Side chains at the interface of a minibinder and RlpA

The target was the probable endolytic peptidoglycan transglycosylase RlpA from an Acidobacteriota bacterium, or possibly one domain of it: MVGIGLVLSATIPTVYAAQQVAGHPSVLDTQIGDATLYAARFEGRKTASGLIFEGDKAMAAHRTYPFGTVVRVTYLRNRRSVTVVIVDRGPYGKNRQEGAIIDLSPVAAKRLGMLRVGQARVKLEVLAWGNGKYLN

The starting design was a minibinder of 92 residues: KFSKKEKKAIKKEALKLFKKFLKKAKKNLDKPPLEVQDFVEKVDFDEFVKNGGIAKNIDLLIDIAESANDMGFPGTSALVPALKALKKVYEE

The predicted pose of the binder on its target:
């Protein structure tokens, strides 16, 4: 039984639902660029936010969005969308230079239909800003 | 523009700071972003430098240093400008 007075770890749906009630924000920021995938070897590692990377959770990396930021990602080719939470920093290096703006967990990439291609042109829409604090 | 003396000093300082950063990051591997963890885990400083790794990866190194500095990782406030200066030297 979970105690009411102790703040539970926020999950993506819980954080998103709370912010929808509090502010009904439309879209706070928009970016267009490429999405790439997290490599499988990252499973179970601690991200820069303190959350453990789980490839079956809708987690993402962005270079500048605060940790905890909720982002709707739309694959422009097929118009599918997924909502992710920013838990890490990146992408860097060659992927950045080639236009990548977000790294997606495998489950997020699967929901977008981009697993096979591995890199996809996307639109990011910020639905709620995170507080930027260490999440764990 | 940099003189020959300045170019040598810029390179020496950037390499010194990068070596220090790598040493500290290897001891605290679970703090930086996952892509940075992966890089740090795979890099041996002497082999990386010997194989021209600094010049080949200068943009990645700046990205890594900026990310670590933004997170308050020790020793990165001087590393960022040192790597940016070194990039400028390579472009001359």
């Amino acid at each position: 039984m979970v105690g009411i007075g102790l703040v539970l770890s926020a999950t993506i749906p819980t954080v998103y639902a709370a912010q929808q009630v509090a502010g009904h924000p439309s879209v706070l920021d928009t970016q267009i660029g490429d999405a790439t995938l997290y490599a499988a070897r990252f499973e179970g590692r601690k991200t820069a936010s303190g959350l453990i990377f789980e490839g079956d959770k809708a987690m993402a990396a962005h270079r500048t969005y605060p940790f905890g930021t909720v982002v709707r990602v739309t694959y422009l080719r097929n118009r599918r969308s997924v909502t992710v939470v920013i838990v890490d920093r990146g992408p860097y290096g060659k992927n950045r230079q080639e236009g990548a703006i977000i790294d997606l967990s495998p489950v997020a990439a699967k929901r977008l239909g981009m697993l096979r291609v591995g890199q996809a042109r996307v639109k990011l829409e910020v639905l709620a800003w995170g507080n930027g604090k260490y999440l764990n | 523009k940099f003189s020959k003396k300045e170019k040598k000093a810029i390179k020496k300082e950037a390499l010194k700071l990068f070596k220090k950063f790598l040493k500290k990051a290897k001891k605290n591997l679970d703090k930086p972003p996952l892509e940075v963890q992966d890089f740090v885990e795979k890099v041996d400083f002497d082999e990386f430098v010997k194989n021209g790794g600094i010049a080949k990866n200068i943009d990645l190194l700046i990205d890594i240093a900026e990310s670590a500095n933004d997170m308050g990782f020790p020793g990165t406030s001087a590393l960022v400008p040192a790597l940016k200066a070194l990039k400028k030297v390579y472009e001359e």

The site on the target combined aromatic side chains, including Tyr38, Phe42, Phe53 and Tyr92, with the positive charges of Arg41, Arg45, Lys46, Arg89 and Arg96. The binder met it mainly with its second and fourth helices, along with the end of the first helix and the loop that followed. All structures and outcomes described here were computed, and none was measured in an experiment.

The first variant combined Pro32Leu and Glu41Asn, and its predicted affinity was higher than that of the starting design. Position 32, in the binder's loop, only grazed the target's Lys46 and Ala48 as proline, and leucine added a faint contact with Thr47. In the second helix, Asn41 gave up the salt bridge that glutamate had made with the target's Arg45. Meanwhile, the binder's Asp30 began to pack against the target's Lys46, with which it already paired by charge. Replacing the rigid proline may have let the loop settle, but this variant could not separate the substitutions. Both were carried forward.

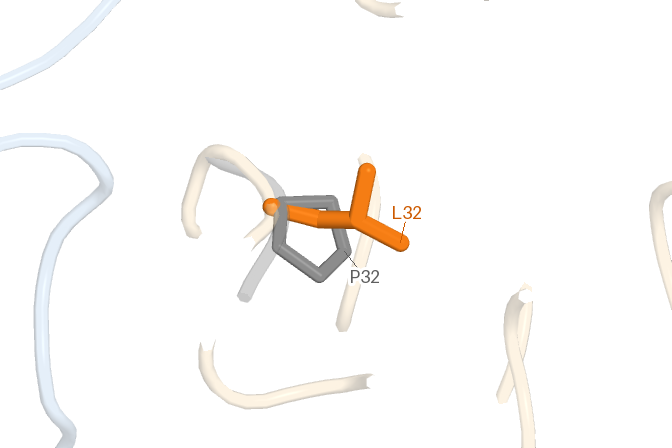
Pro32Leu, with no target residue close enough to draw; in the close-ups, the old side chain is gray, the new one orange and target residues blue. Dashes in these pictures mark polar contacts in a single prediction; the description keeps to bonds found in a majority of the models.

Asn69Asp, in the fourth helix, left computed binding about the same as in the best design so far. Neither side chain made a lasting contact with the target, so the new negative charge had no evident partner there. Asn69 stayed.

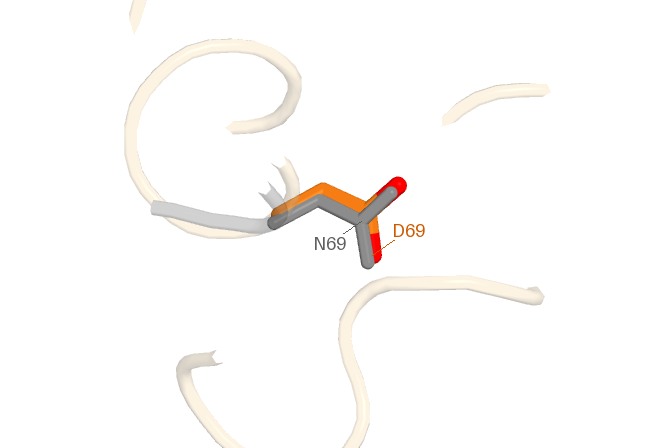
Asn69Asp, with no target residue near enough to be shown.

With Asn51Lys and Leu60Phe together, the modelled interface improved. Position 51, in the third helix, lay away from the target before and after. Position 60, in the fourth helix, rested against the target's Tyr92 and Gly93 in both forms, and the binder's Ile64 now joined the packing on Tyr92. A broad aromatic ring plausibly suited a surface made of a tyrosine and the exposed backbone of a glycine, although a contribution from Lys51 could not be excluded. This became the best design so far.

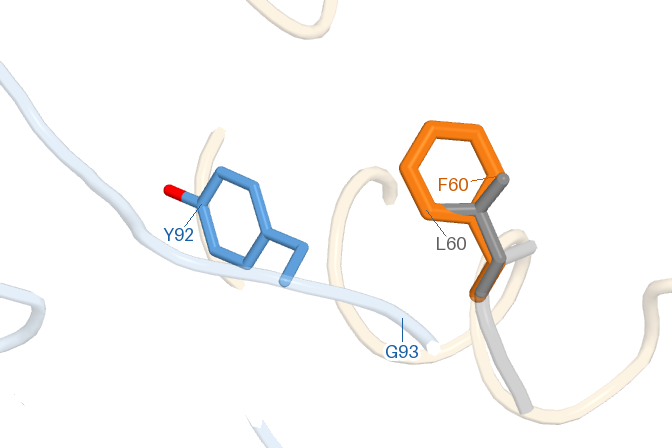
Leu60Phe beside the target's Tyr92 and Gly93.

The variant carrying Asn41Gln and Phe60Gln was predicted to bind more weakly. The longer Gln41 reached the target's Arg45 and formed a hydrogen bond, where asparagine had hardly made contact. Gln60, however, packed only on the target's Gly93, and both it and the binder's Ile64 lost hold of Tyr92. The loss of nonpolar packing probably outweighed the new hydrogen bond. Neither substitution was kept.

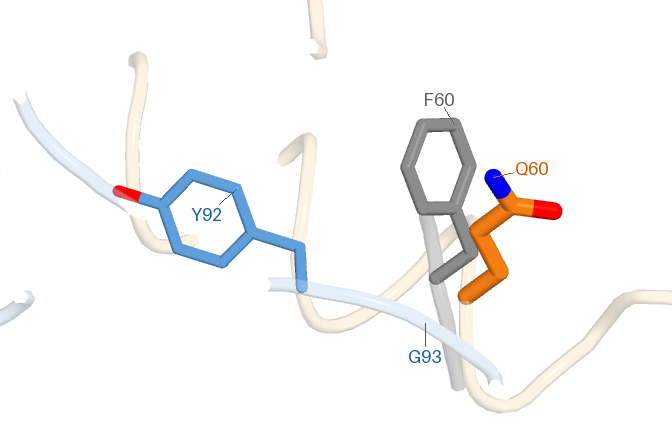
Phe60Gln with the target's Tyr92 and Gly93.

Asp30Asn together with Leu32Lys sent computed binding sharply down. At the end of the first helix, Asp30 had packed on the target's Lys46 and formed a salt bridge with it, whereas the neutral asparagine merely brushed it. Lys32 remained at the fringe, adding a slight contact with the target's Asp88, and the binder's Met71 gained packing on the target's Phe67. The broken salt bridge and an extra positive charge near Lys46 were both plausible causes, and the pair was discarded.

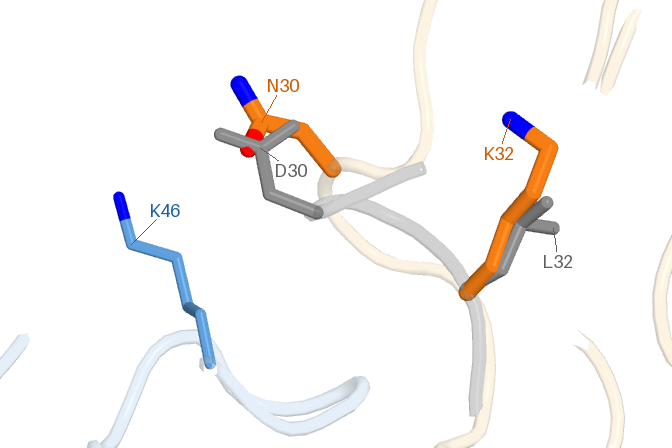
Leu32Lys and Asp30Asn near the target's Lys46.

Ala68Leu raised predicted affinity. Neither alanine nor leucine at this position in the fourth helix had a steady contact with the target, so the contacts did not explain the result. The larger side chain may have improved packing within the binder, but that was conjecture. Leu68 was carried forward.

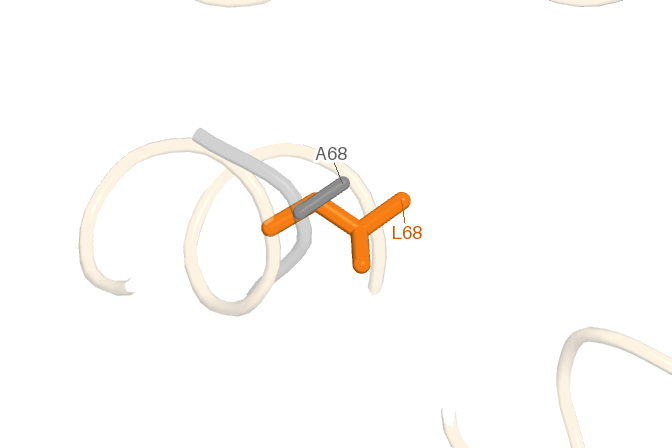
Ala68Leu, with no target residue within drawing distance.

When Pro33Asp was introduced into the loop, the modelled interface deteriorated greatly. Proline had nestled against the target's Ala48, Arg89 and Tyr92. Aspartate kept the contacts with Arg89 and Tyr92 and even formed a hydrogen bond to the tyrosine, but it lost Ala48, and the binder's Asp30 stopped packing on the target's Lys46. This spot seemed to prefer a compact nonpolar ring, which also restrains the backbone, to a charge that is costly to remove from water. Pro33 was retained.

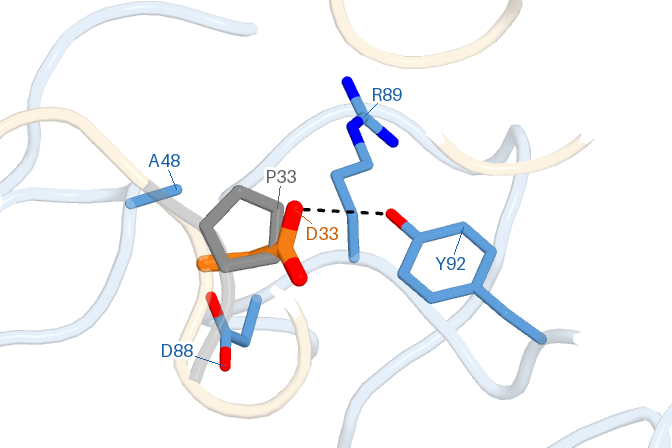
Pro33Asp among the target's Ala48, Asp88, Arg89 and Tyr92.

Leu34Lys made predicted affinity far lower. At the start of the second helix, leucine had filled a pocket lined by the target's Tyr38, Phe42, Arg45, Thr47 and Phe53, while its backbone formed a hydrogen bond to Asp88. With lysine, the binder could no longer be placed on the target with confidence, so there were no reliable new contacts to inspect. A charged tip was presumably a poor match for this largely aromatic pocket, and leucine remained.

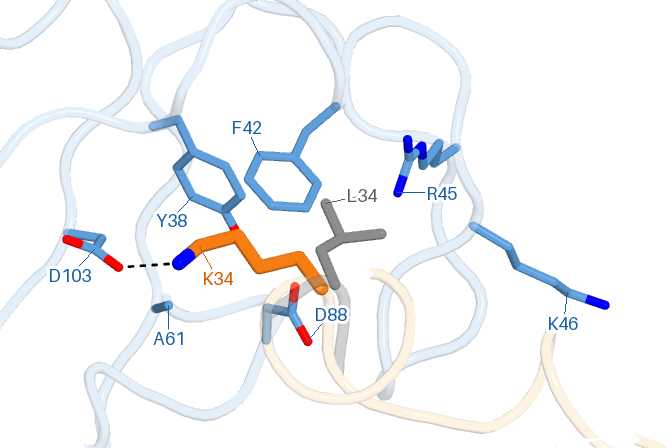
Leu34Lys with target residues including Tyr38, Phe42, Arg45 and Asp88.

At the next position along, Glu35Lys brought computed binding down. Glutamate had sat close to the target's Asp103, an apparent clash of like charges, and lysine did turn this into a salt bridge while also packing on the target's Phe42. But it surrendered glutamate's packing on the target's Tyr92 and its hydrogen bond to that residue's backbone. Those contacts appeared to be worth more than the corrected charge, and Glu35 stayed.

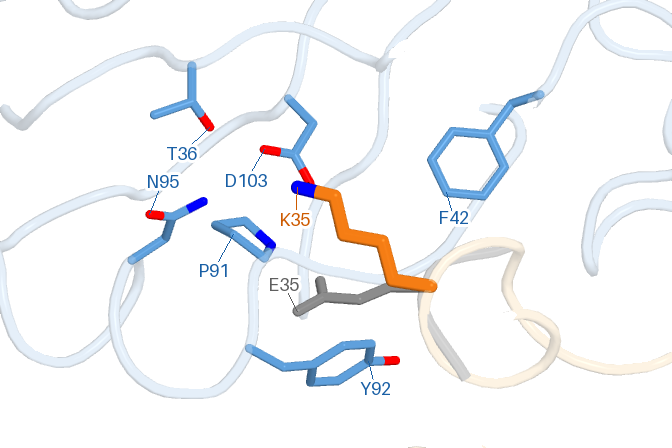
Glu35Lys near the target's Phe42, Pro91, Tyr92 and Asp103.

A variant with Leu32Ile and Ser67Val was predicted to bind much more weakly. Ile32 lost leucine's light contact with the target's Thr47. In the fourth helix, Ser67 had both packed on the target's Tyr92 and formed a hydrogen bond with it; valine packed on Tyr92 and Arg89 but had no hydroxyl to offer. The binder's Pro33 and Val36 also came away from Tyr92, and its Asp30 lost the salt bridge to the target's Lys46. Both new side chains branch close to the backbone, and either could have shifted the fit. Neither was adopted.

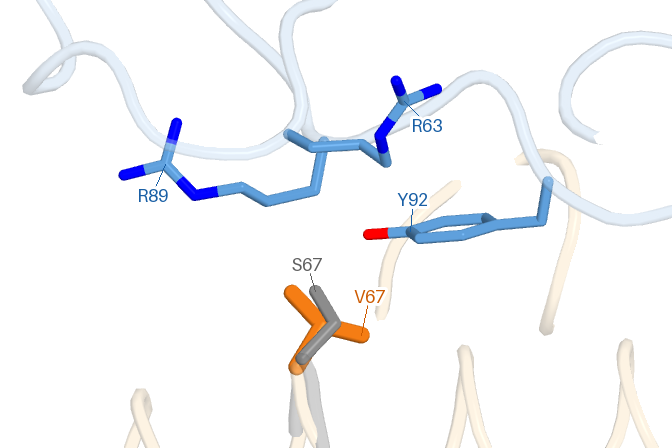
Ser67Val with the target's Arg63, Arg89 and Tyr92.

Pairing Glu35Asp with Asp63Ser produced a large drop in predicted affinity. Asp35, apparently too short, lost the packing and backbone hydrogen bond with the target's Tyr92 while staying near the like charge of Asp103. In the fourth helix, Asp63 had packed on the target's Tyr92 and Arg96, formed a hydrogen bond to the backbone of Gly93 and made a salt bridge with Arg96. Serine preserved only the packing on Arg96. Each substitution removed contacts with the same target loop, so their shares of the loss were unclear, and both were dropped.

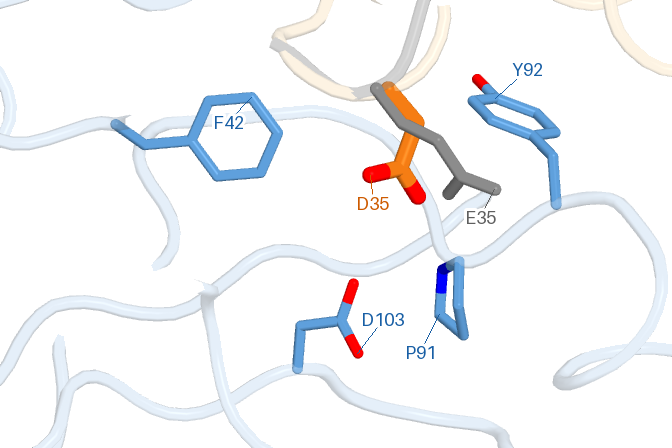
Glu35Asp beside the target's Phe42, Pro91, Tyr92 and Asp103.

With Gln37Asp, in the second helix, the modelled interface deteriorated. Glutamine had formed a hydrogen bond to the backbone of the target's Lys46. Aspartate, which is shorter and lacks the amide's donor group, instead made a salt bridge with the target's Arg45, and the binder's Asp30 lost both its packing and its salt bridge with Lys46. The new charge pair seemed a poor exchange for that hold on Lys46, so Gln37 was kept.

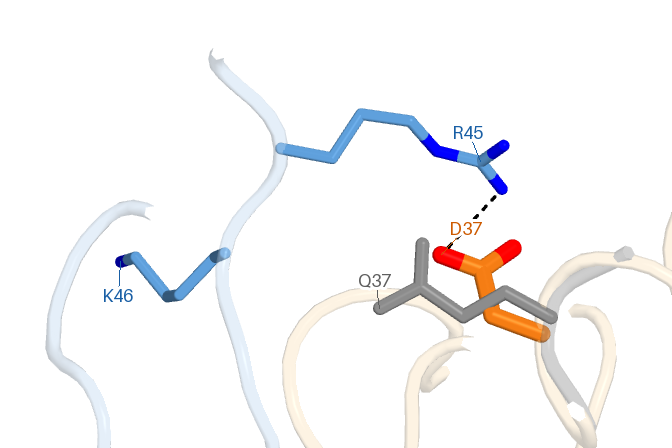
Gln37Asp with the target's Arg45 and Lys46.

Computed binding fell steeply for Lys31Glu combined with Glu35Arg. Lys31, at the end of the first helix, had only skimmed the target's Ala48, while Glu35 had engaged Tyr92. The variant had no dependable bound arrangement, so its contacts could not be read. Trouble at position 35 would have fitted the earlier results with lysine and aspartate, but the charge reversal at 31 was never tried alone. The best design so far stood.

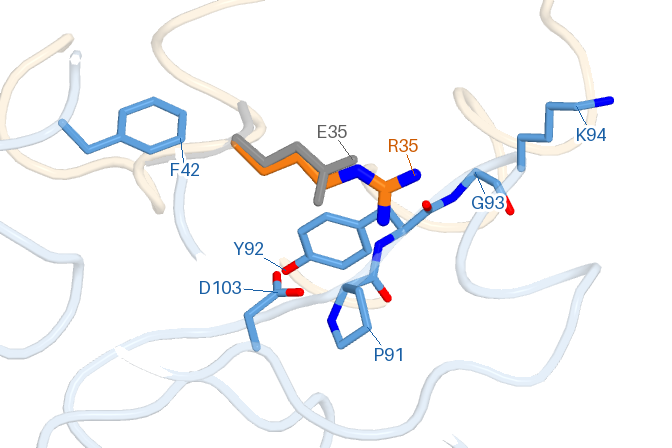
Glu35Arg, with the variant laid onto the earlier design's pose, near the target's Phe42, Tyr92, Lys94 and Asp103.

Leu34Pro with Phe60Asp gave a far lower predicted affinity, and the binder's position on the target was again uncertain. Proline lacks both leucine's reach into the aromatic pocket and the backbone NH that probably bonded to the target's Asp88. Aspartate put a charge where phenylalanine had covered the target's Tyr92 and Gly93. Either change could have been enough, and neither was carried forward.

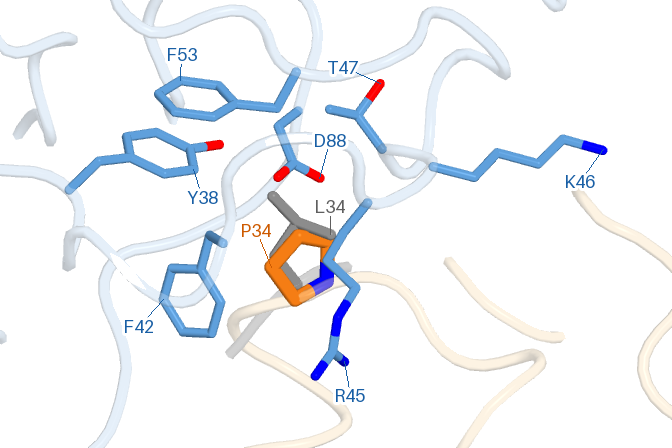
Leu34Pro with target residues including Tyr38, Phe42, Phe53 and Asp88.

Ser67Glu was predicted to bind far more weakly. Glutamate still packed against the target's Tyr92, but serine's hydrogen bond to it was gone, and no salt bridge formed with the nearby target arginines. Taken with the valine variant, this suggested that the position suited a small side chain with a well-placed hydroxyl. Ser67 remained.

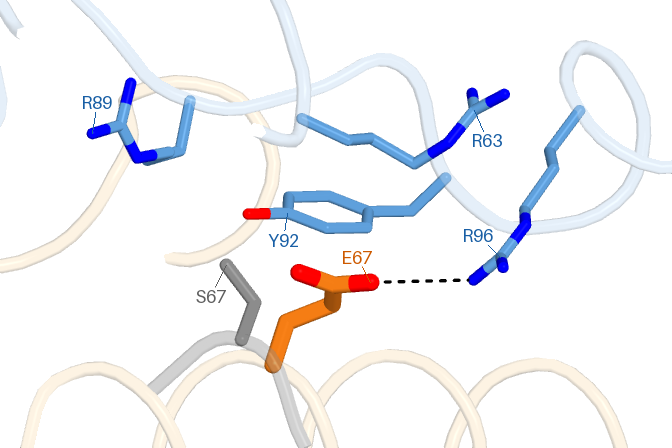
Ser67Glu among the target's Arg63, Arg89, Tyr92 and Arg96.

With Asn41Glu, computed binding went up. Asparagine had scarcely reached the target's Arg45, and the longer, negatively charged glutamate restored the salt bridge of the starting design. This reversal suggested that the first variant had owed its gain to Pro32Leu, with Glu41Asn carried along despite a cost. Glu41 was kept.

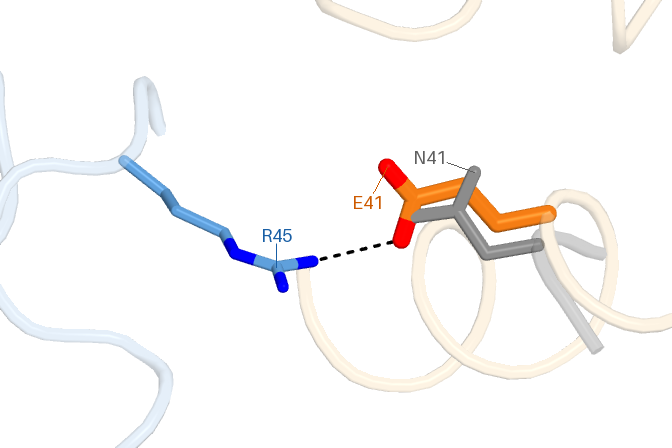
Asn41Glu beside the target's Arg45.

That variant was the best overall. It differed from the start by Pro32Leu, Asn51Lys, Leu60Phe and Ala68Leu, had a confidently modelled interface, and was predicted to bind far more tightly.

Its sequence was: KFSKKEKKAIKKEALKLFKKFLKKAKKNLDKLPLEVQDFVEKVDFDEFVKKGGIAKNIDFLIDIAESLNDMGFPGTSALVPALKALKKVYEE

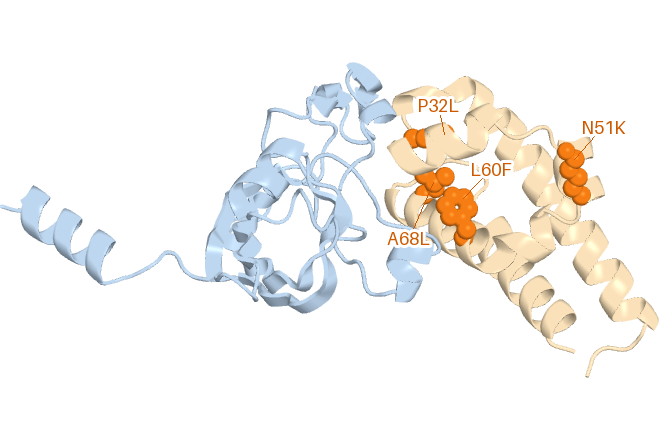
The whole final complex, with the target in pale blue, the binder in pale orange and the side chains that differ from the start as orange spheres.

For this target, the predictions favored a binder that filled the aromatic pocket with a nonpolar side chain, Leu34, and enclosed the target's Tyr92. Around that tyrosine, the preferred binder residues were a compact Pro33, a Glu35 long enough to reach the target backbone and a small, hydrogen-bonding Ser67, with Val36, Ile64 and an aromatic Phe60 supplying nonpolar packing. Around these lay acidic binder residues matched to the target's positive charges: Asp30 with Lys46, Asp38 with Arg41, Glu41 with Arg45 and Asp63 with Arg96. A neutral amide at binder position 37 suited the backbone of the target's Lys46. Leucine was also favored at binder positions 32 and 68, with little or no direct contact. The support for positions 30, 32, 60 and 63 came from paired substitutions, and positions 36, 38 and 64 were never varied.

The predictions argued against charge in the leucine pocket or at binder positions 33 and 67, against polar replacements for Phe60, and against gaining a salt bridge at the expense of existing contacts with the target's Tyr92 or Lys46.